# Reading a nanobody interface with ribosomal protein bS16

A surface that mixes charged and oily side chains poses a chemical problem: a binder must cover the oily ones without leaving charges or backbone polar groups cut off from water and unpaired. The target here, the bacterial small ribosomal subunit protein bS16, presents such a mixture across strand, helix and loop. The binder is a nanobody. All structures and binding outcomes described here are computed predictions, not measurements.

Target sequence: MRLRRMGAKKKPFYRIVIADERAPRDGKFIDQVGTYNPLTNPSEIKFDEEKTREWLRKGVQPTDTVKKLLKICGITK

Starting nanobody sequence: QVQLQESGGGLVQAGGSLRLSCAASGRTSSLYEMGWFRQAPGKEREFVAAVSVSTGSTYYADSVKGRFTISRDNAKNTVFLQMNSLKPEDTAVYYCAGFIRYKYGSIITVTFYWGKGTQVTVSS

Here is the predicted structure of the unmutated complex.
Amino acid sequence: MRLRRMGAKKKPFYRIVIADERAPRDGKFIDQVGTYNPLTNPSEIKFDEEKTREWLRKGVQPTDTVKKLLKICGITK
Amino acid sequence: QVQLQESGGGLVQAGGSLRLSCAASGRTSSLYEMGWFRQAPGKEREFVAAVSVSTGSTYYADSVKGRFTISRDNAKNTVFLQMNSLKPEDTAVYYCAGFIRYKYGSIITVTFYWGKGTQVTVSS
Repeated sequence: MRLRRMGAKKKPFYRIVIADERAPRDGKFIDQVGTYNPLTNPSEIKFDEEKTREWLRKGVQPTDTVKKLLKICGITK
Repeated sequence: QVQLQESGGGLVQAGGSLRLSCAASGRTSSLYEMGWFRQAPGKEREFVAAVSVSTGSTYYADSVKGRFTISRDNAKNTVFLQMNSLKPEDTAVYYCAGFIRYKYGSIITVTFYWGKGTQVTVSS
């Protein structure tokens, strides 16, 4: 589970995706579970809770950055 | 809207202590959590500590556990960050954050309000 960058170089917008850990950042992904908008004020995180918890239950490993986003949204179990 | 005002930053020698404060104003009744992030020059903003408005539960980054303590004054919508045993690597701009969480169906949305930041500099 990792961030995929979208938008302009200086205004990043991310999709939170399920992908093979070997896949390129801009490569194919299996599913999208959310979005992350870090540079807006207010900043915004969105997760599909049901999808996200299902993928975590299946053993998908979030990156360190995504782990922090999950904790903020209350998706830690 | 929510406005956040940090205070308490400054210059301190390594091993010293500082206490940061953050006062929230505006539509503060919608806040779910309040906390602190920091950003050192040339680095991304990183999580430091947070406290739940409703439960009082606290959360810390591994790099600050045992040294930093977050607390909240519910009556004043104010959070504090007590920073002890400060190290030069703690040097950063410290940002207060207020978190609003919404759930519609299965979608969880968290919106962050940011303060202007307060500089903490730890000299060796």

Residues are numbered sequentially along each chain, not by an antibody scheme. Each variant is compared with the reference, the best design so far.

## The CDR3 loop

What does S106P+I107V+I108F do in CDR3, the nanobody's third binding loop?

It is expected to hurt. The edits stiffen the backbone, shorten one side chain and make another aromatic. Neither this variant nor the starting design can be placed reliably on the target, so contacts cannot explain the loss.

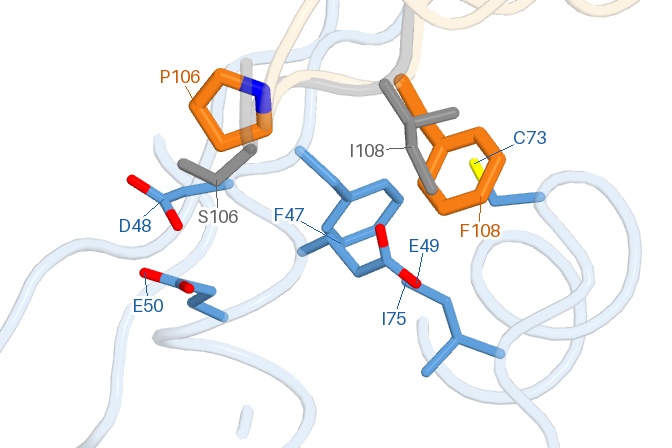
Binder edits I108F and S106P are shown with target Phe47, Asp48, Glu49, Glu50, Cys73 and Ile75, with old side chains gray, new ones orange and target residues blue. Only one of the repeated predictions is pictured each time, with dashes for its possible hydrogen bonds; the discussion ignores those that don't recur across predictions.

How does S106Y+Y113M fare, adding a ring at one CDR3 position and removing one at another?

Predicted affinity is lower. Again there is no dependable binding geometry to interpret, and the starting design remains the reference.

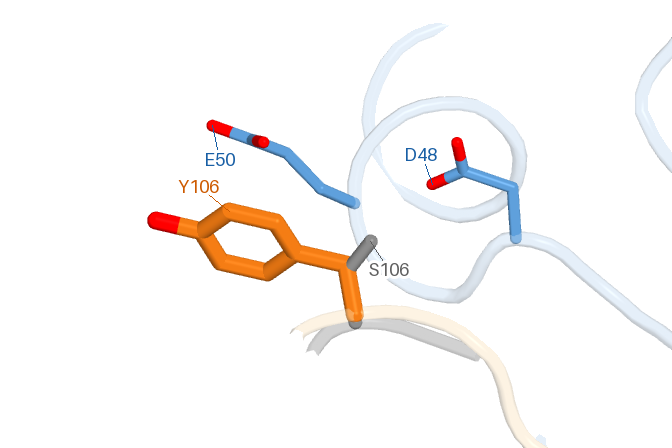
Binder edit S106Y is shown with target Asp48 and Glu50.

What follows from F99M+Y113H, at the two ends of CDR3?

The pair is predicted to be advantageous, and this variant becomes the reference. A well-defined complex now appears, in which binder His113 rests against target Pro42 and binder Met99 grazes target Ile72. A flexible chain and a smaller ring may let the loop settle against the target, though neither edit can be credited alone.

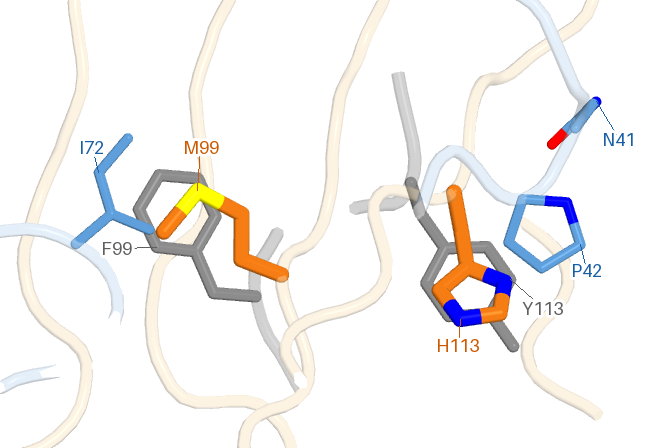
Binder edits Y113H and F99M are shown with target Asn41, Pro42 and Ile72.

## CDR3 along the target's strand and helices

Does K103E+V110F, a charge reversal with a larger hydrophobic residue, help or hurt?

It is expected to hurt badly. In the reference, binder Lys103 forms a salt bridge with target Glu49. Binder Val110 pairs its backbone with target Ile45 and nestles against target Ile72 and Cys73. The variant has no reliable placement, perhaps because glutamate repels the target's acid, or because phenylalanine crowds the space between strand and helix.

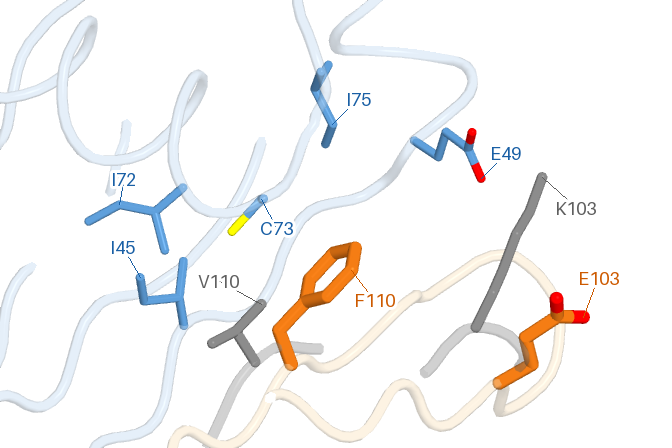
Binder edits V110F and K103E are shown with target Ile45, Glu49, Ile72, Cys73 and Ile75.

What about R101L+V110M?

The predicted loss is large. Binder Arg101 and Val110 both lie against target Cys73 in the reference, and no clear complex survives their replacement. Leucine lacks arginine's reach and polar tip, while methionine lacks the compact branching that suits valine to a strand. Either could matter.

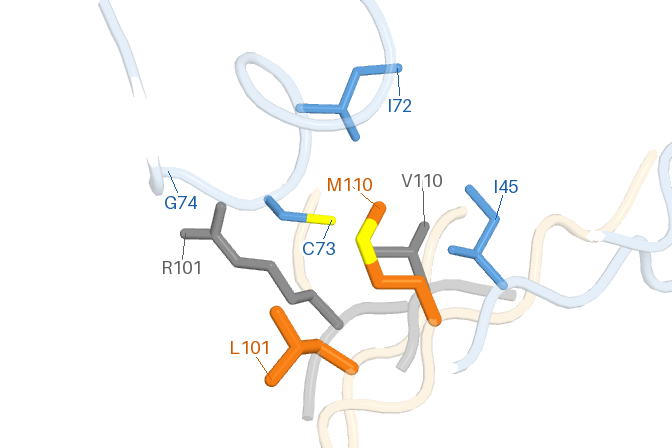
Binder edits V110M and R101L are shown with target Ile45, Ile72, Cys73 and Gly74.

How does the loop respond to I107V+I108T, which trims neighboring isoleucines?

This is predicted to be very damaging. Binder Ile107 lies across target Lys46, Phe47 and Asp48. Binder Ile108 shares a backbone hydrogen bond with target Phe47 and contacts target Glu49, Cys73 and Ile75. Both replacements keep a branched shape, yet the binding geometry becomes uncertain, suggesting that hydrophobic bulk matters somewhere in this pair.

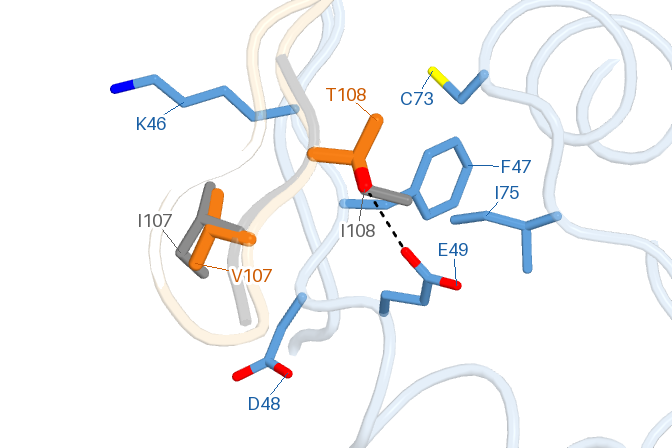
Binder edits I108T and I107V are shown with target Lys46, Phe47, Asp48, Glu49, Cys73 and Ile75.

What is the effect of R101H+T111G?

It brings a predicted loss. The reference sets binder Arg101 against target Cys73 and binder Thr111 against target Pro42 and Glu44, whereas the variant finds no settled position. Histidine is shorter than arginine, and glycine both removes a side chain and may loosen the strand.

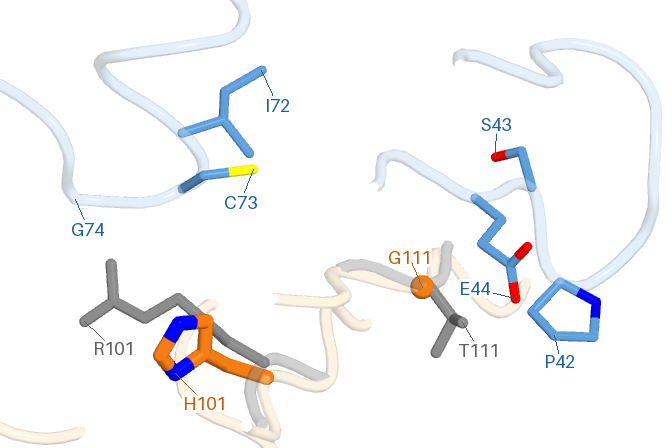
Binder edits T111G and R101H are shown with target Pro42, Ser43, Glu44, Ile72, Cys73 and Gly74.

What happens when I108F+T109Y puts aromatic rings side by side?

Predicted affinity is much lower. In the reference, binder Ile108 reaches target Glu49, Cys73 and Ile75, while binder Thr109 meets target Glu44 and Lys46. With the rings in place, no contacts can be assigned with confidence. They may be too bulky to let the backbones pair closely.

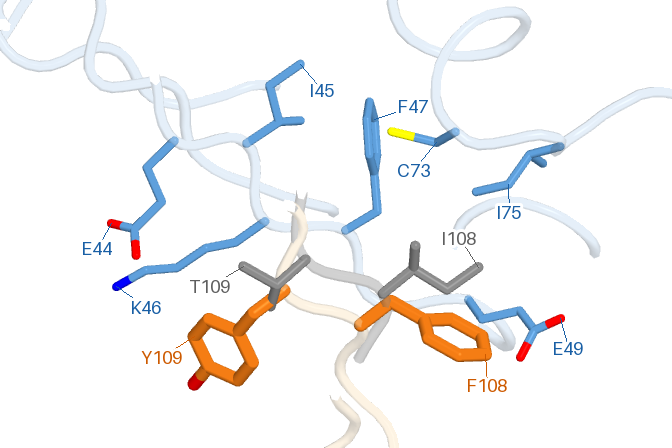
Binder edits I108F and T109Y are shown with target Glu44, Lys46, Phe47, Glu49, Cys73 and Ile75.

How does R101F+K103D, replacing two positive residues, compare with the reference?

It is expected to hurt greatly. The complex is no longer well defined, leaving no sign of binder Arg101's contact with target Cys73 or binder Lys103's salt bridge to target Glu49. Both acids tried at binder position 103 accompany large losses, which fits charge repulsion, although neither is tested alone.

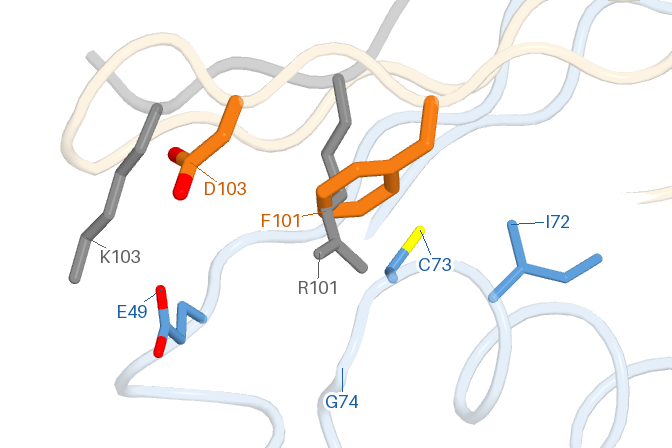
Binder edits R101F and K103D are shown with target Glu49, Ile72, Cys73 and Gly74.

Where does T109D+H113I lead?

It is predicted to be damaging. Binder Thr109 touches target Glu44 and Lys46 in the reference, and binder His113 touches target Pro42, but the variant cannot be placed reliably. Aspartate would face a like charge as well as an opposite one and is a poor strand former. Isoleucine offers the proline no flat ring.

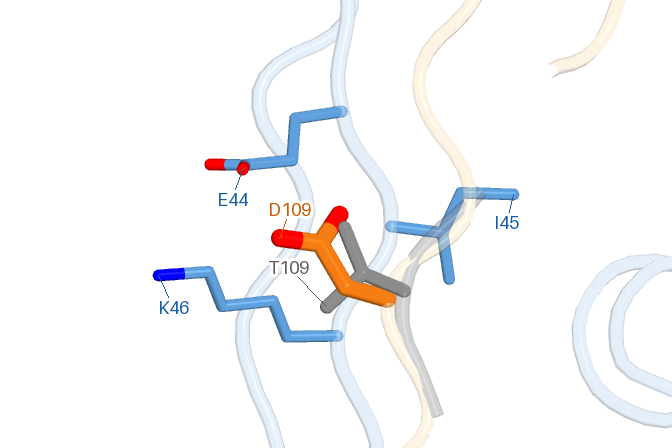
Binder edit T109D is shown with target Glu44, Ile45 and Lys46.

## CDR2 and the CDR3 strand

What does S54A+F112L do, with one edit in CDR2 and one in CDR3?

It gives a large predicted gain, and both edits enter the reference. Binder position 54 has no lasting target contact as either serine or alanine. Binder Leu112 keeps phenylalanine's backbone hydrogen bond to target Ser43 and its packing against target Ser43 and Ile45, but no longer reaches target Ile72.

Elsewhere, binder Arg101 trades packing against target Cys73 for a hydrogen bond to that residue's backbone. Binder Tyr59 meets target Lys71, and the binder's framework Glu44 hydrogen-bonds to target Tyr14, while binder Thr111 leaves the target's Glu44. The smaller leucine may allow the whole interface to reseat, though a contribution from alanine cannot be excluded.

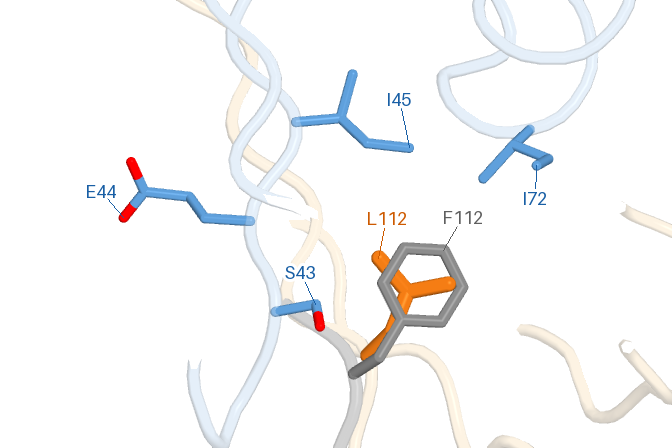
Binder edit F112L is shown with target Ser43, Glu44, Ile45 and Ile72.

How does Y59L+I108H+L112R fare in the same two loops?

Predicted affinity falls sharply. In the reference, binder Tyr59 leans on target Lys71 and Ile72 and hydrogen-bonds to the latter's backbone. Binder Ile108 and Leu112 contact target Ile75 and Ile45, respectively. The variant has no dependable geometry, plausibly because it removes the tyrosine hydroxyl and brings polar groups to these oily spots.

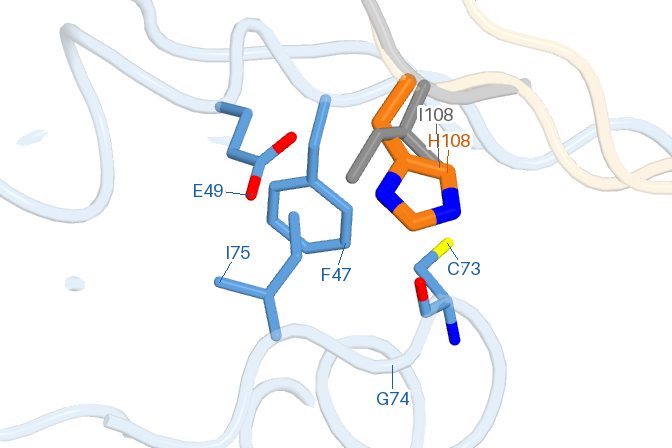
Binder edit I108H is shown with target Phe47, Glu49, Cys73, Gly74 and Ile75.

## The loops around the target's helix end

What comes of Y32V+R101L, in CDR1 and CDR3?

A large loss is predicted. Binder Tyr32 only brushes the target from Lys71 to Gly74, while binder Arg101 hydrogen-bonds to the backbone of target Cys73. The variant's placement is uncertain. A helix end exposes backbone carbonyls, and neither new side chain can donate a hydrogen bond to them, which may explain the result.

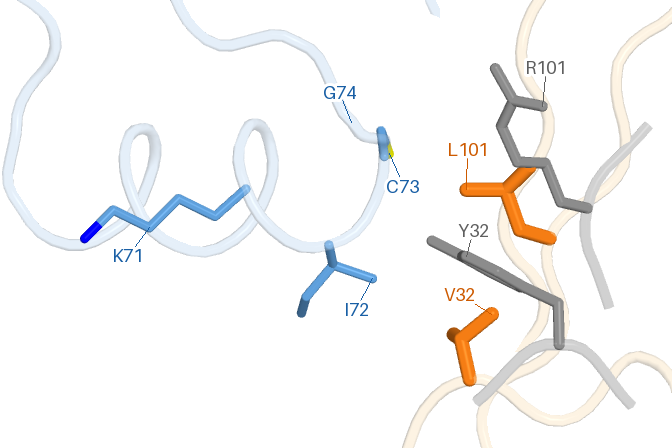
Binder edits Y32V and R101L are shown with target Lys71, Ile72, Cys73 and Gly74.

Does R101I+L112M, within CDR3, raise or lower predicted affinity?

Predicted affinity is lower, although the complex stays well defined. Binder Ile101 loses arginine's hydrogen bond and merely skims target Ile72. Binder Met112 keeps the backbone bond to target Ser43 but not leucine's packing. Binder Glu44, Tyr59 and Val110 also lose contacts with target Tyr14, Lys71 and Ile72, respectively. New packing of binder Ile107 on target Lys46 and binder Thr111 on target Glu44 apparently does not compensate.

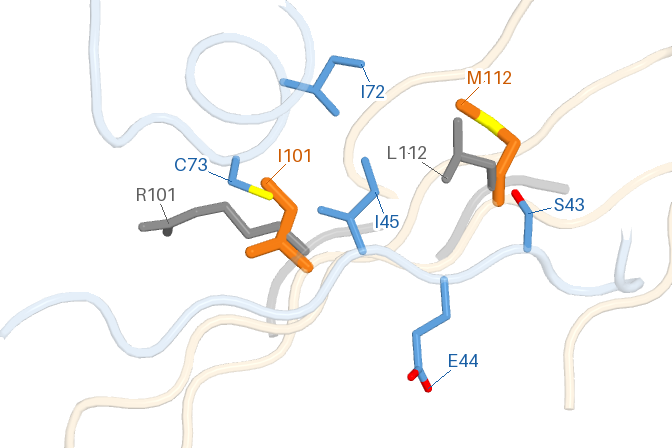
Binder edits L112M and R101I are shown with target Ser43, Glu44, Ile45, Ile72 and Cys73.

What happens when Y32I+Y59Q replaces tyrosines in CDR1 and CDR2?

The edits are expected to hurt. Binder Ile32 makes only glancing contact with target Ile72, and binder Gln59 gives up tyrosine's hold on the helix. The hydrogen bonds to target Tyr14 and Cys73 disappear, as does binder Leu112's packing on target Ser43. Binder Met99, Arg101 and Ile107 gain packing against target Ile72, Cys73 and Lys46, respectively, seemingly too little to offset this.

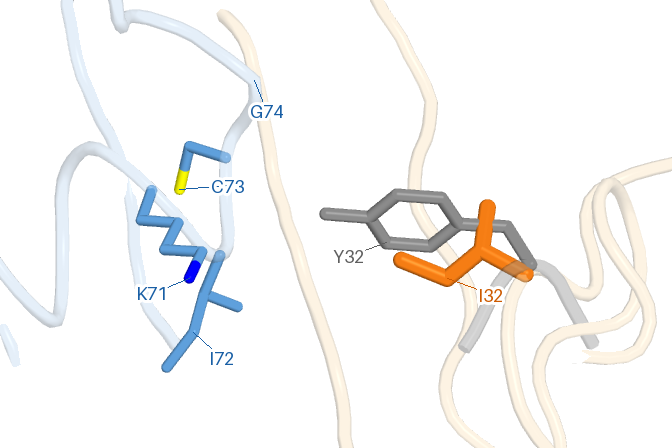
Binder edit Y32I is shown with target Lys71, Ile72, Cys73 and Gly74.

How does E33A+S52F+Y102T fare, with one edit in each binding loop?

It is expected to help, and all three edits are carried forward. In CDR2, binder Ser52 has no stable target contact, whereas Phe52 rests on target Ile72. Binder Ala33 drops glutamate's faint contact with that isoleucine, and binder position 102 has no persistent contact either way.

Binder Tyr32 gains a hydrogen bond to the backbone of target Gly74, and binder Tyr59 reaches target Lys68. The binder's framework Phe47 now meets target Ile72, while binder Val110 leaves it. Surrounding this oily residue with rings and removing a nearby charge plausibly helps, but the edits' shares cannot be separated.

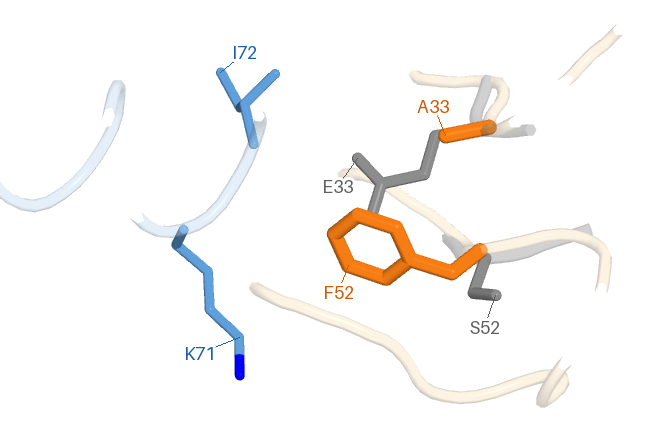
Binder edits S52F and E33A are shown with target Lys71 and Ile72.

What is the result of Y32T+F52L, in CDR1 and CDR2?

It is predicted to be highly damaging. Binder Tyr32 hydrogen-bonds to the backbone of target Ile72 and Gly74, and binder Phe52 covers target Ile72, but neither replacement stays in contact. Binder Phe47 and Tyr59 also leave target Lys68, and binder Glu44 loses target Tyr14. The smaller side chains probably cannot span the gap to the helix.

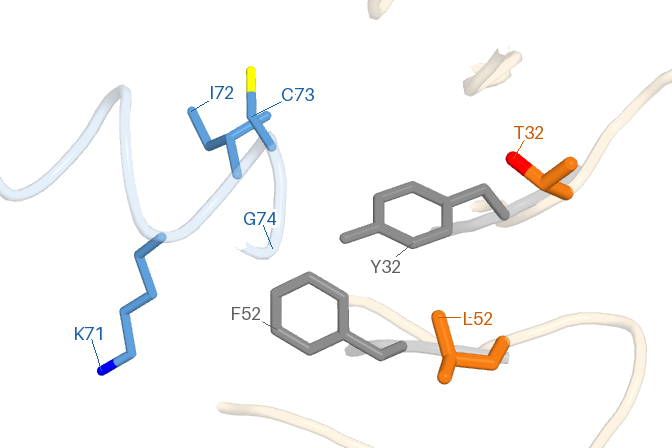
Binder edits Y32T and F52L are shown with target Lys71, Ile72, Cys73 and Gly74.

## The whole interface

The best design carries E33A+S52F+S54A+F99M+Y102T+F112L+Y113H. Its predicted binding is far better than that of the starting design, and its interface is modelled with confidence.

Final nanobody sequence: QVQLQESGGGLVQAGGSLRLSCAASGRTSSLYAMGWFRQAPGKEREFVAAVFVATGSTYYADSVKGRFTISRDNAKNTVFLQMNSLKPEDTAVYYCAGMIRTKYGSIITVTLHWGKGTQVTVSS

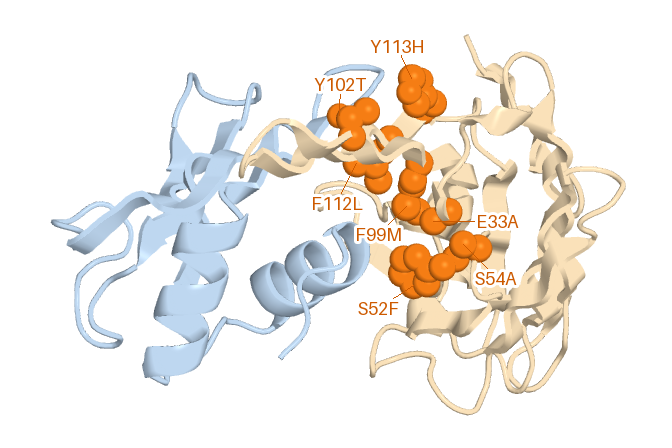
The final complex is shown with the target pale blue, the binder pale orange and side chains that differ from the start as orange spheres.

The predictions favor a CDR3 that runs along the target's strand, with binder Ile108, Val110 and Leu112 pairing backbones with target Phe47, Ile45 and Ser43. Branched aliphatic side chains appear to suit these positions, with binder Ile107, Thr109 and Thr111 packing alongside. At one end, binder Lys103 offers a positive charge to target Glu49 and binder Ser106 hydrogen-bonds to target Asp48. At the other, binder His113 and Trp114 lie against target Asn41 to Ser43.

At the helix, the predictions favor aromatic residues, binder Phe47, Phe52 and Tyr59, over target Lys68, Lys71 and Ile72. They also favor long hydrogen-bond donors, binder Tyr32 and Arg101, for the target backbone from Ile72 to Gly74.

Because every variant combines edits, these preferences remain inferences. The predictions argue against acids at binder positions 103 and 109, bulkier or polar replacements at 108, 110 and 112, and removing the rings or donors that surround the helix end.